Student: The binder covers a surface of strands, a helix and a loop on the DUF2188 domain-containing protein from Baekduia soli.

Target: MAGAPGRRYRRTMTGHPSVLHVSPGHDGAWVVADDEDRDTQLSRHADASEALRVATERLRRHGGGEVLVHDRYHHVHPHRCAGRV

Starting minibinder: SRRRERERRRFEARIADALQRAIQSGKLDPRAIMRAFKAYARRFGARAARRFLKDLRENWVILQELGEAGSPRIQREVRALLREMERWLRRQ

The two are predicted to dock like this:
């Protein structure tokens, strides 16, 4: 129920990820990863738009959350996703 | 070389950061950014500049999709700047 104060990247109460990352890979692909397991690629995509769409839909299906979008110049852009009803 | 690659990436980052700041502030100096882009192309070559422009366009698409691309006016100005970079590169 109540989590530790200040923690925002923990899983939802149902165990699904609530924070995902979209970031460029070394090979030109774009990678979707779980905040709590950054080394495991959940999916790979040819472009950033598709990666963002997939990450957003995953969160929407599982109660919402946040996508952290990393650009190629290390700017990070938070994007909140409301869950589907 | 690794040193040359680091120099290239740092130069790219300076330009990308300037563009980000201009979008956030709503004040774009297209001549200054265009001068920096031309200097980049002279230093690292047209092929590198074309790849860099592709990366800038991709970053621009991300900002538009996230609703962080600035006012309609700044969006028109950035679009025009990116087109000018492309036109200039075609002449090189």
């Amino acid at each position: 129920m109540a989590g530790a104060p200040g923690r925002r990247y923990r899983r939802t109460m149902t165990g699904h990820p609530s924070v995902l990352h979209v970031s460029p890979g070394h090979d030109g692909a774009w990678v979707v990863a779980d905040d709590e397991d950054r080394d495991t690629q959940l999916s790979r995509h040819a472009d950033a738009s598709e990666a963002l769409r997939v990450a957003t839909e995953r969160l929407r299906r599982h109660g919402g959350g946040e996508v952290l979008v990393h650009d190629r110049y290390h700017h990070v852009h938070p994007h909140r996703c409301a869950g589907r009803v | 070389s690794r040193r040359r690659e680091r120099e290239r990436r740092r130069f790219e980052a300076r330009i990308a950061d300037a563009l980000q700041r201009a979008i956030q502030s709503g004040k774009l100096d297209p001549r200054a950014i265009m001068r920096a882009f031309k200097a980049y192309a002279r230093r690292f070559g047209a092929r590198a500049a074309r790849r860099f422009l592709k990366d800038l366009r991709e970053n621009w698409v991300i900002l538009q999709e996230l609703g962080e691309a600035g006012s309609p006016r700044i969006q028109r100005e950035v679009r025009a700047l990116l087109r000018e970079m492309e036109r200039w590169l075609r002449r090189q």

How do they meet?

Tutor: Mainly through the binder's third helix, with its first helix alongside. All structures and binding effects here are computed estimates that would need experimental confirmation. Each candidate is compared with the incumbent, the best design so far.

Student: Could leucine in place of Glu12, with tyrosine in place of Glu68, cost the binder some grip?

Tutor: Yes, the predicted grip loosens. Glu12 grazes the target's Tyr73, and Glu68, in a loop, hydrogen-bonds to its His77. The candidate has no reliable pose, and neither replacement can be singled out.

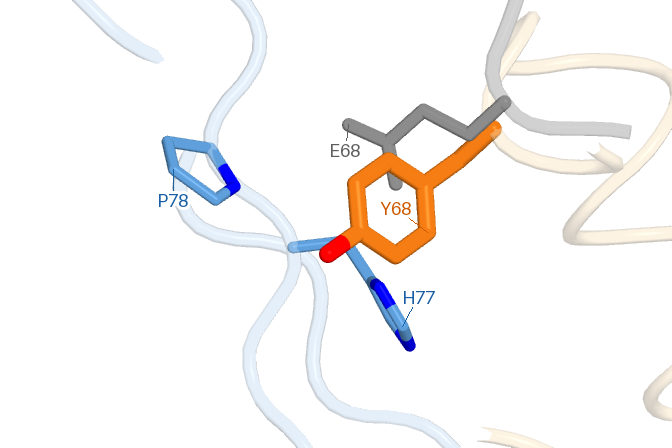
Tyrosine in place of Glu68 near the target's His77 and Pro78, with the old side chain gray, the new orange and the target blue. Here and below, any dashes link polar atoms that lie close in one sampled model; the description keeps to bonds found in a majority of the models.

Student: Does isoleucine in place of Leu19 weaken binding?

Tutor: No, predicted binding looks unaffected, so the incumbent stays. Neither side chain keeps steady contact with the target from this first-helix position.

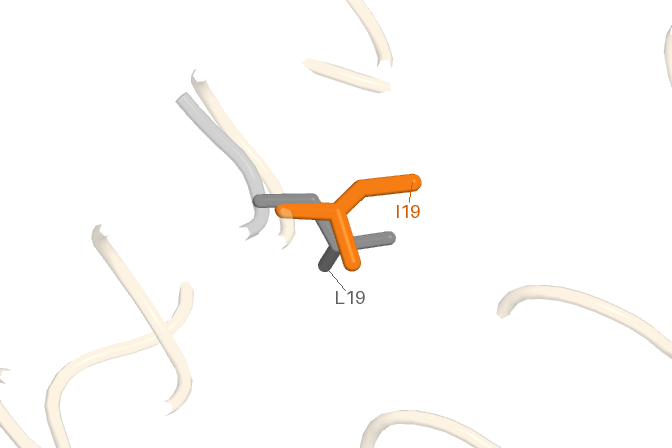
Isoleucine in place of Leu19, with no target residue close enough to draw.

Student: Would the candidate with glutamine in place of Leu66 bind less well?

Tutor: Yes, far less well in the prediction. Leu66, on the third helix, rests against the target's Leu52, Val69, His77 and His79. With glutamine no convincing pose emerges, probably because a polar amide suits this largely nonpolar patch poorly.

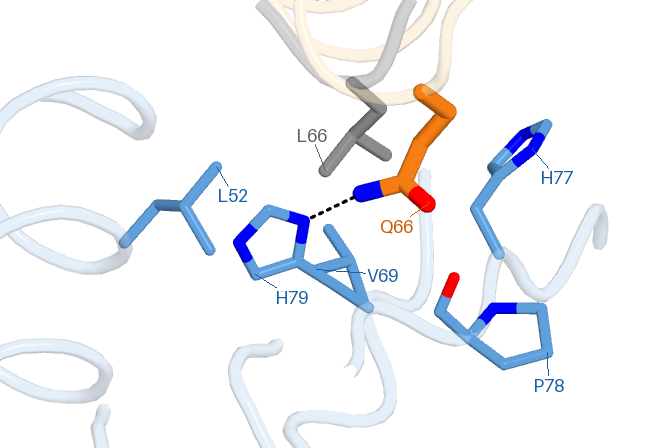
Glutamine in place of Leu66 near the target's Leu52, Val69, His77 and His79.

Student: Is tyrosine in place of Ala13 harmful or helpful to the complex?

Tutor: Roughly neutral, as modelled, and it is not kept. Alanine only brushes the target's Tyr73, while tyrosine lies against Tyr73 and His74 and hydrogen-bonds to the latter. Extra contact need not bring a gain.

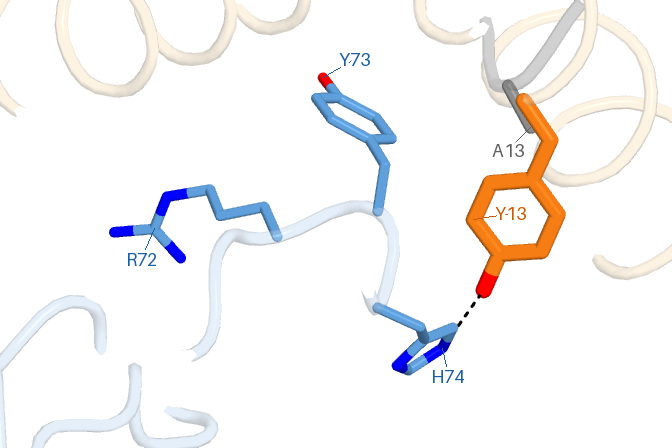
Tyrosine in place of Ala13 beside the target's Tyr73 and His74.

Student: Say whether asparagine in place of Asp55 hurts or helps binding.

Tutor: It helps predicted binding and enters the incumbent. Aspartate forms a salt bridge with the target's Arg72. Asparagine gives that up but nestles against both Arg72 and Tyr73, while the binder's Glu12 gains a hydrogen bond to Tyr73. The charge may be dispensable because the binder's Glu58 also pairs with Arg72.

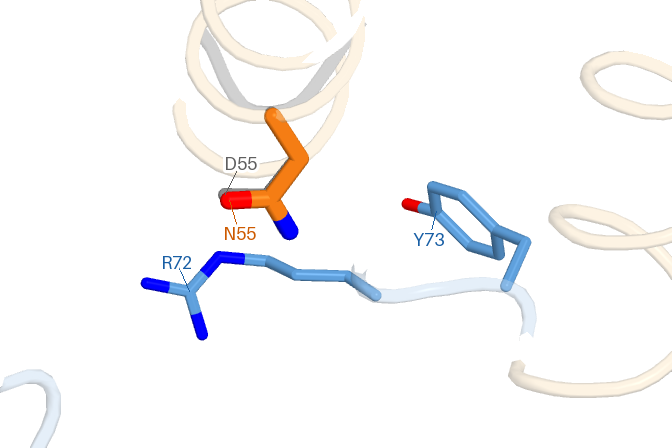
Asparagine in place of Asp55 beside the target's Arg72 and Tyr73.

Student: Could asparagine in place of Ile62 loosen the grip?

Tutor: Yes, the computed grip loosens sharply. Ile62 sits against the target's Trp30, Ala48 and Val69, and the candidate finds no dependable pose. Those hydrophobic neighbours probably offer an amide little in exchange for the water it sheds.

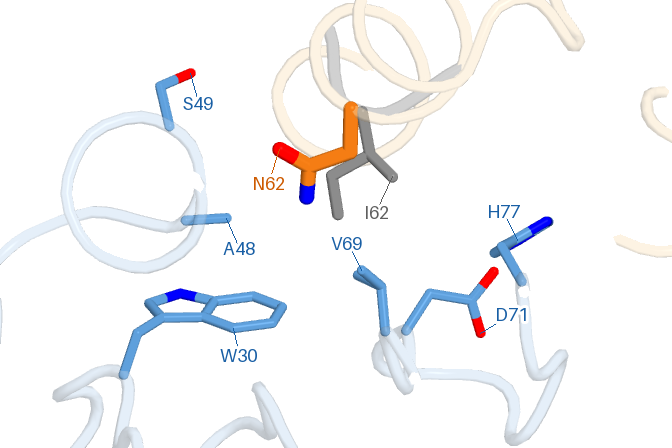
Asparagine in place of Ile62, laid onto the earlier design's pose near the target's Trp30, Ala48 and Val69.

Student: Does glutamine in place of Glu68 weaken binding?

Tutor: No, it is predicted to strengthen it, and is carried forward. The hydrogen bond to the target's His77 gives way to one with the backbone of its Pro78. Glutamine's amide can donate to a backbone carbonyl, which a charged glutamate cannot, and that may explain the gain.

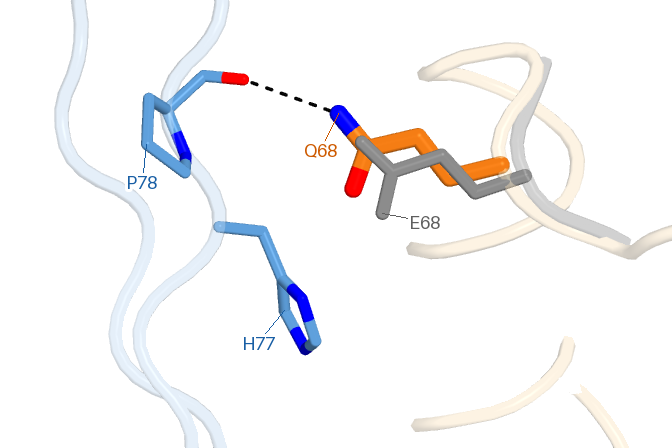
Glutamine in place of Glu68 near the target's His77 and Pro78.

Student: With methionine in place of Gln20 and lysine in place of Glu58, would the candidate bind less well?

Tutor: Yes, much less well by prediction. Methionine extends glutamine's contact with the target's His75 to His77. Lysine, however, loses glutamate's hydrogen bond to the target's Trp30 and salt bridge to Arg72, and puts positive charge near that arginine. The binder's Asn55 loses hydrogen bonds too. Repulsion is the likelier cause, though the replacements come together.

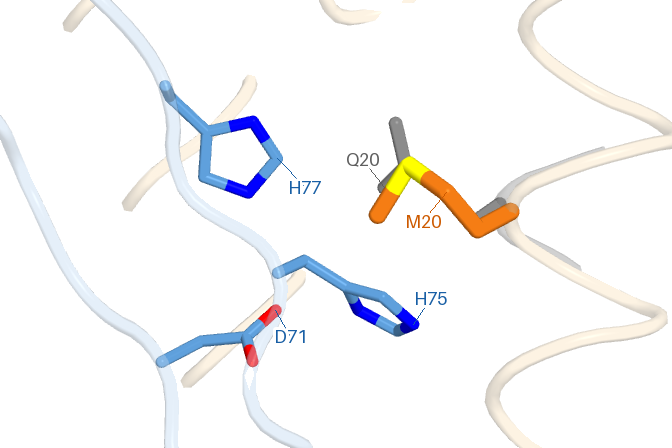
Methionine in place of Gln20 near the target's Asp71, His75 and His77.

Student: Is glycine in place of both Ala16 and Asn59 harmful or helpful?

Tutor: Very harmful, as computed, leaving no trustworthy pose. Ala16 touches the target's Tyr73, and Asn59 hydrogen-bonds to its Asp71. Glycine removes both side chains and may destabilize both helices, so the cause is unresolved.

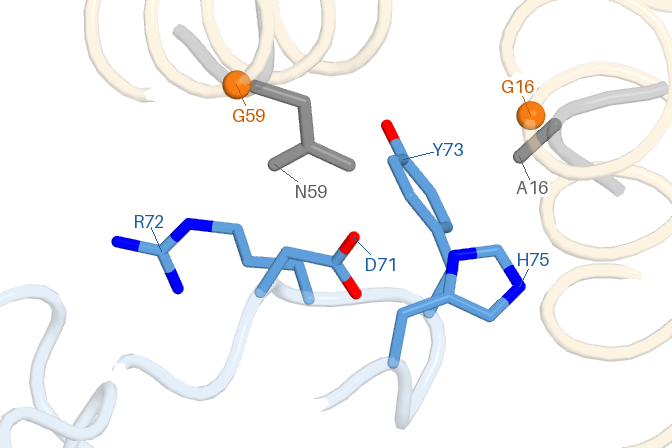
Glycine in place of Ala16 and Asn59 near the target's Asp71, Arg72, Tyr73 and His75.

Student: Say whether leucine in place of Asn59, with glutamine in place of Glu65, hurts or helps.

Tutor: The pair helps predicted binding, and both are kept. Leucine still leans on the target's Asp71 without hydrogen-bonding to it, while the binder's Gln20 gains such a bond. Gln65 retains glutamate's hydrogen bond to the target's Ser49, adds one to its backbone and reaches Leu52. Either replacement could be responsible.

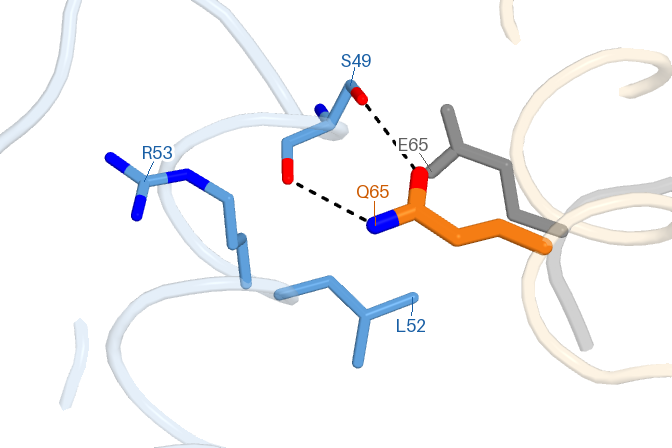
Glutamine in place of Glu65 near the target's Ser49, Leu52 and Arg53.

Student: Could leucine in place of Gln20, with isoleucine in place of Leu66, cost some grip?

Tutor: No, the modelled grip tightens, making this the incumbent. Leu20 gives up hydrogen bonds to the target's Asp71 and His77 and lies against His75 and His77. Ile66 keeps the target's Leu52, His77 and His79 but leaves Val69, which the binder's Ile62 now touches. The nonpolar fit may be better, though the credit cannot be divided.

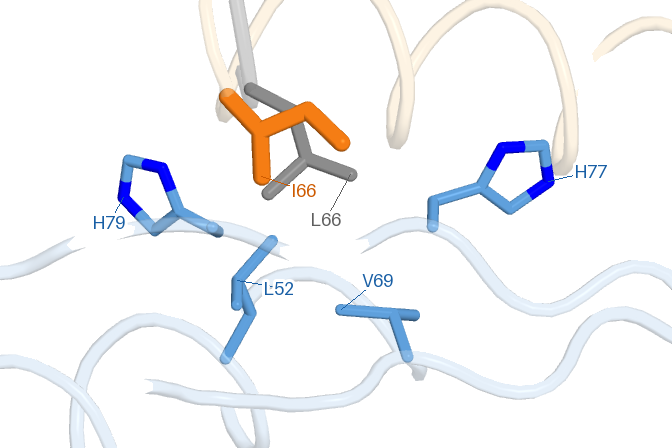
Isoleucine in place of Leu66 near the target's Leu52, Val69, His77 and His79.

Student: Does aspartate in place of Glu58, with glutamate in place of Gln65, weaken binding?

Tutor: Yes, it is expected to. Aspartate keeps the charge but seems too short, only skimming the target's Trp30 and losing the salt bridge to Arg72. Glu65 gives up the target's Leu52 and the backbone bond to Ser49. Both losses could matter.

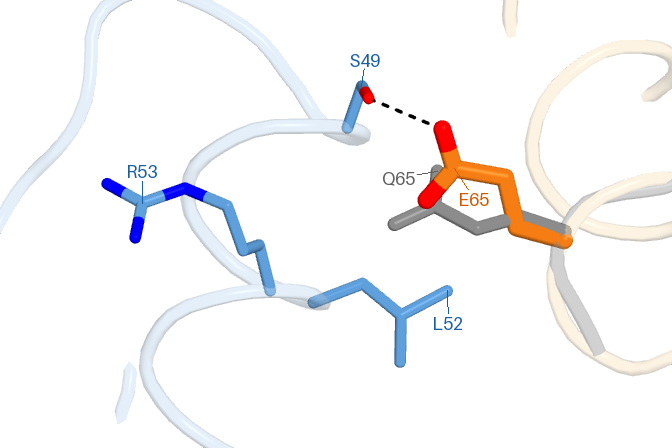
Glutamate in place of Gln65 near the target's Ser49, Leu52 and Arg53.

Student: Would methionine in place of Ala13 make a poorer binder?

Tutor: No, it is predicted to bind about as well, so alanine stays. Methionine settles on the target's Tyr73, but the binder's Glu12 loses its hold there, perhaps an even trade.

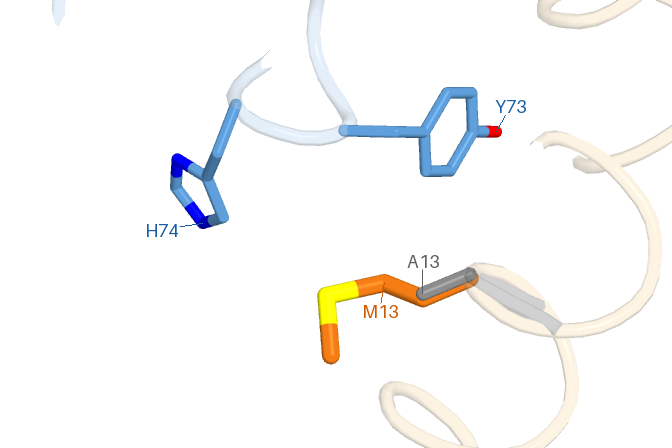
Methionine in place of Ala13 beside the target's Tyr73 and His74.

Student: Is leucine in place of Ala13, with threonine in place of Phe52, harmful or helpful?

Tutor: Neither, in the model, and the incumbent stands. Leucine gains contact with the target's Tyr73, while the smaller threonine loses most of phenylalanine's contact with that ring. The effects may cancel, or both may be minor.

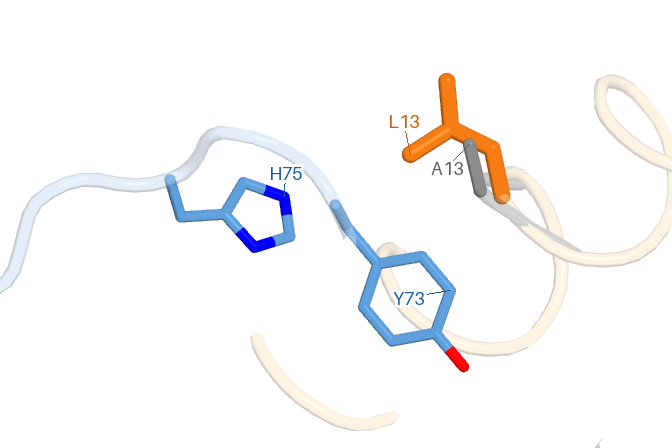
Leucine in place of Ala13 near the target's Tyr73 and His75.

Student: Say whether aspartate in place of Leu59, with leucine in place of Ile66, hurts or helps.

Tutor: It hurts predicted binding badly. Asp59 hydrogen-bonds to the backbone of the target's Arg72 but brings negative charge close to Asp71, and the binder's Glu58 loses the target's Trp30. Leu66 restores contacts that earlier incumbents have, so I suspect mainly repulsion at position 59.

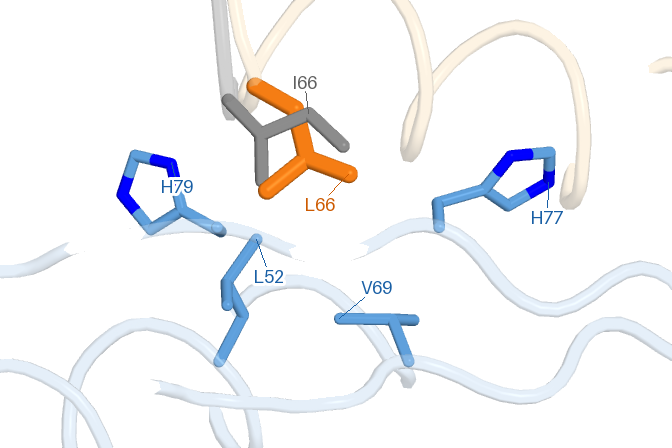
Leucine in place of Ile66 near the target's Leu52, Val69, His77 and His79.

Student: Could asparagine in place of Ile66 cost some grip?

Tutor: Yes, the predicted grip slackens. Asparagine hydrogen-bonds to the backbone of the target's His77 and still touches His79, but loses Leu52. As with glutamine here, polarity seems a poor substitute for hydrophobic contact.

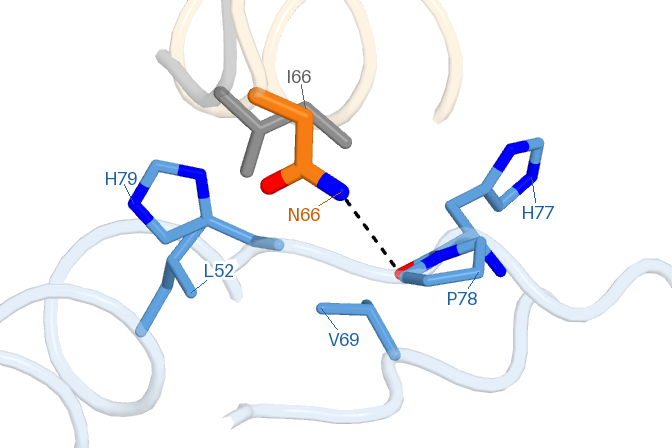
Asparagine in place of Ile66 near the target's Leu52, His77 and His79.

Student: Does serine in place of Asn55 weaken binding?

Tutor: No, computed binding looks unaffected, and asparagine stays. Serine hydrogen-bonds to the target's Tyr73 instead of Arg72, while the binder's Glu12 loses its bond to Tyr73. Either small, neutral polar residue seems to serve.

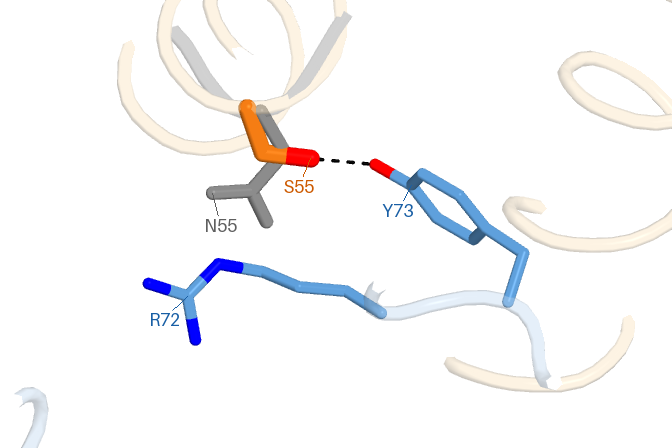
Serine in place of Asn55 beside the target's Arg72 and Tyr73.

Student: With tyrosine in place of Phe52 and glutamine in place of Glu58, would the candidate bind less well?

Tutor: Yes, less well by prediction. Tyrosine meets the target's Tyr73 as phenylalanine does. Glutamine still touches the target's Trp30 and Ala48 but loses the hydrogen bond to Trp30 and the salt bridge to Arg72. That suggests the charge matters, though tyrosine could contribute.

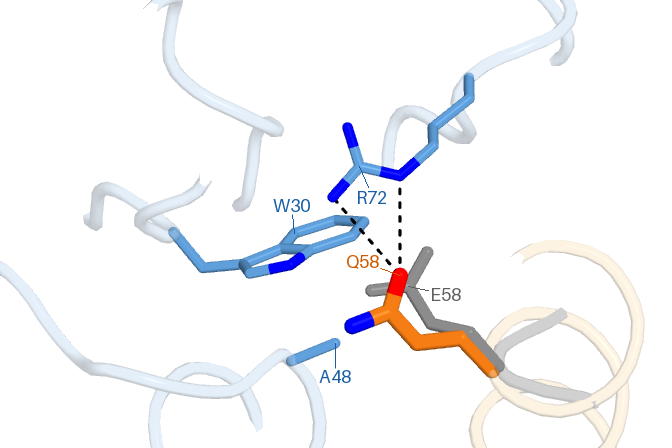
Glutamine in place of Glu58 near the target's Trp30, Ala48 and Arg72.

Student: Which design comes out best overall?

Tutor: The incumbent carrying Leu20, Asn55, Leu59, Gln65, Ile66 and Gln68. It is predicted to bind far better than the start, with a confidently modelled interface.

Final sequence: SRRRERERRRFEARIADALLRAIQSGKLDPRAIMRAFKAYARRFGARAARRFLKNLRELWVILQQIGQAGSPRIQREVRALLREMERWLRRQ

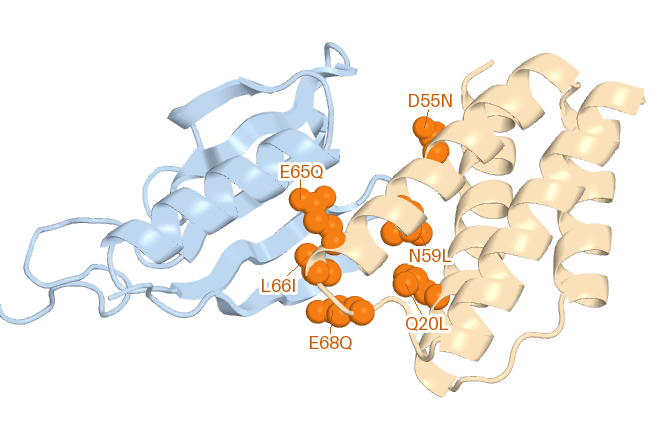
The whole final complex, with the target pale blue, the binder pale orange and side chains that differ from the start as orange spheres.

Student: What does this target want from a binder?

Tutor: The predictions favor hydrophobic side chains at binder positions 62 and 66, covering the target's Trp30, Ala48, Val69, Leu52, His77 and His79. Amides fare poorly at both.

They favor glutamate at 58, with the reach and charge to engage the target's Trp30 and Arg72, although every alternative comes paired with another replacement. Neutral polar residues suit 55, beside the target's Arg72 and Tyr73, and 68, where glutamine reaches its Pro78 backbone. Leucines at 20 and 59 and glutamine at 65 are supported only as members of pairs.

Added bulk at 13 brings no predicted gain. The predictions argue against positive charge near the target's Arg72, negative charge near its Asp71, and glycines together at binder positions 16 and 59.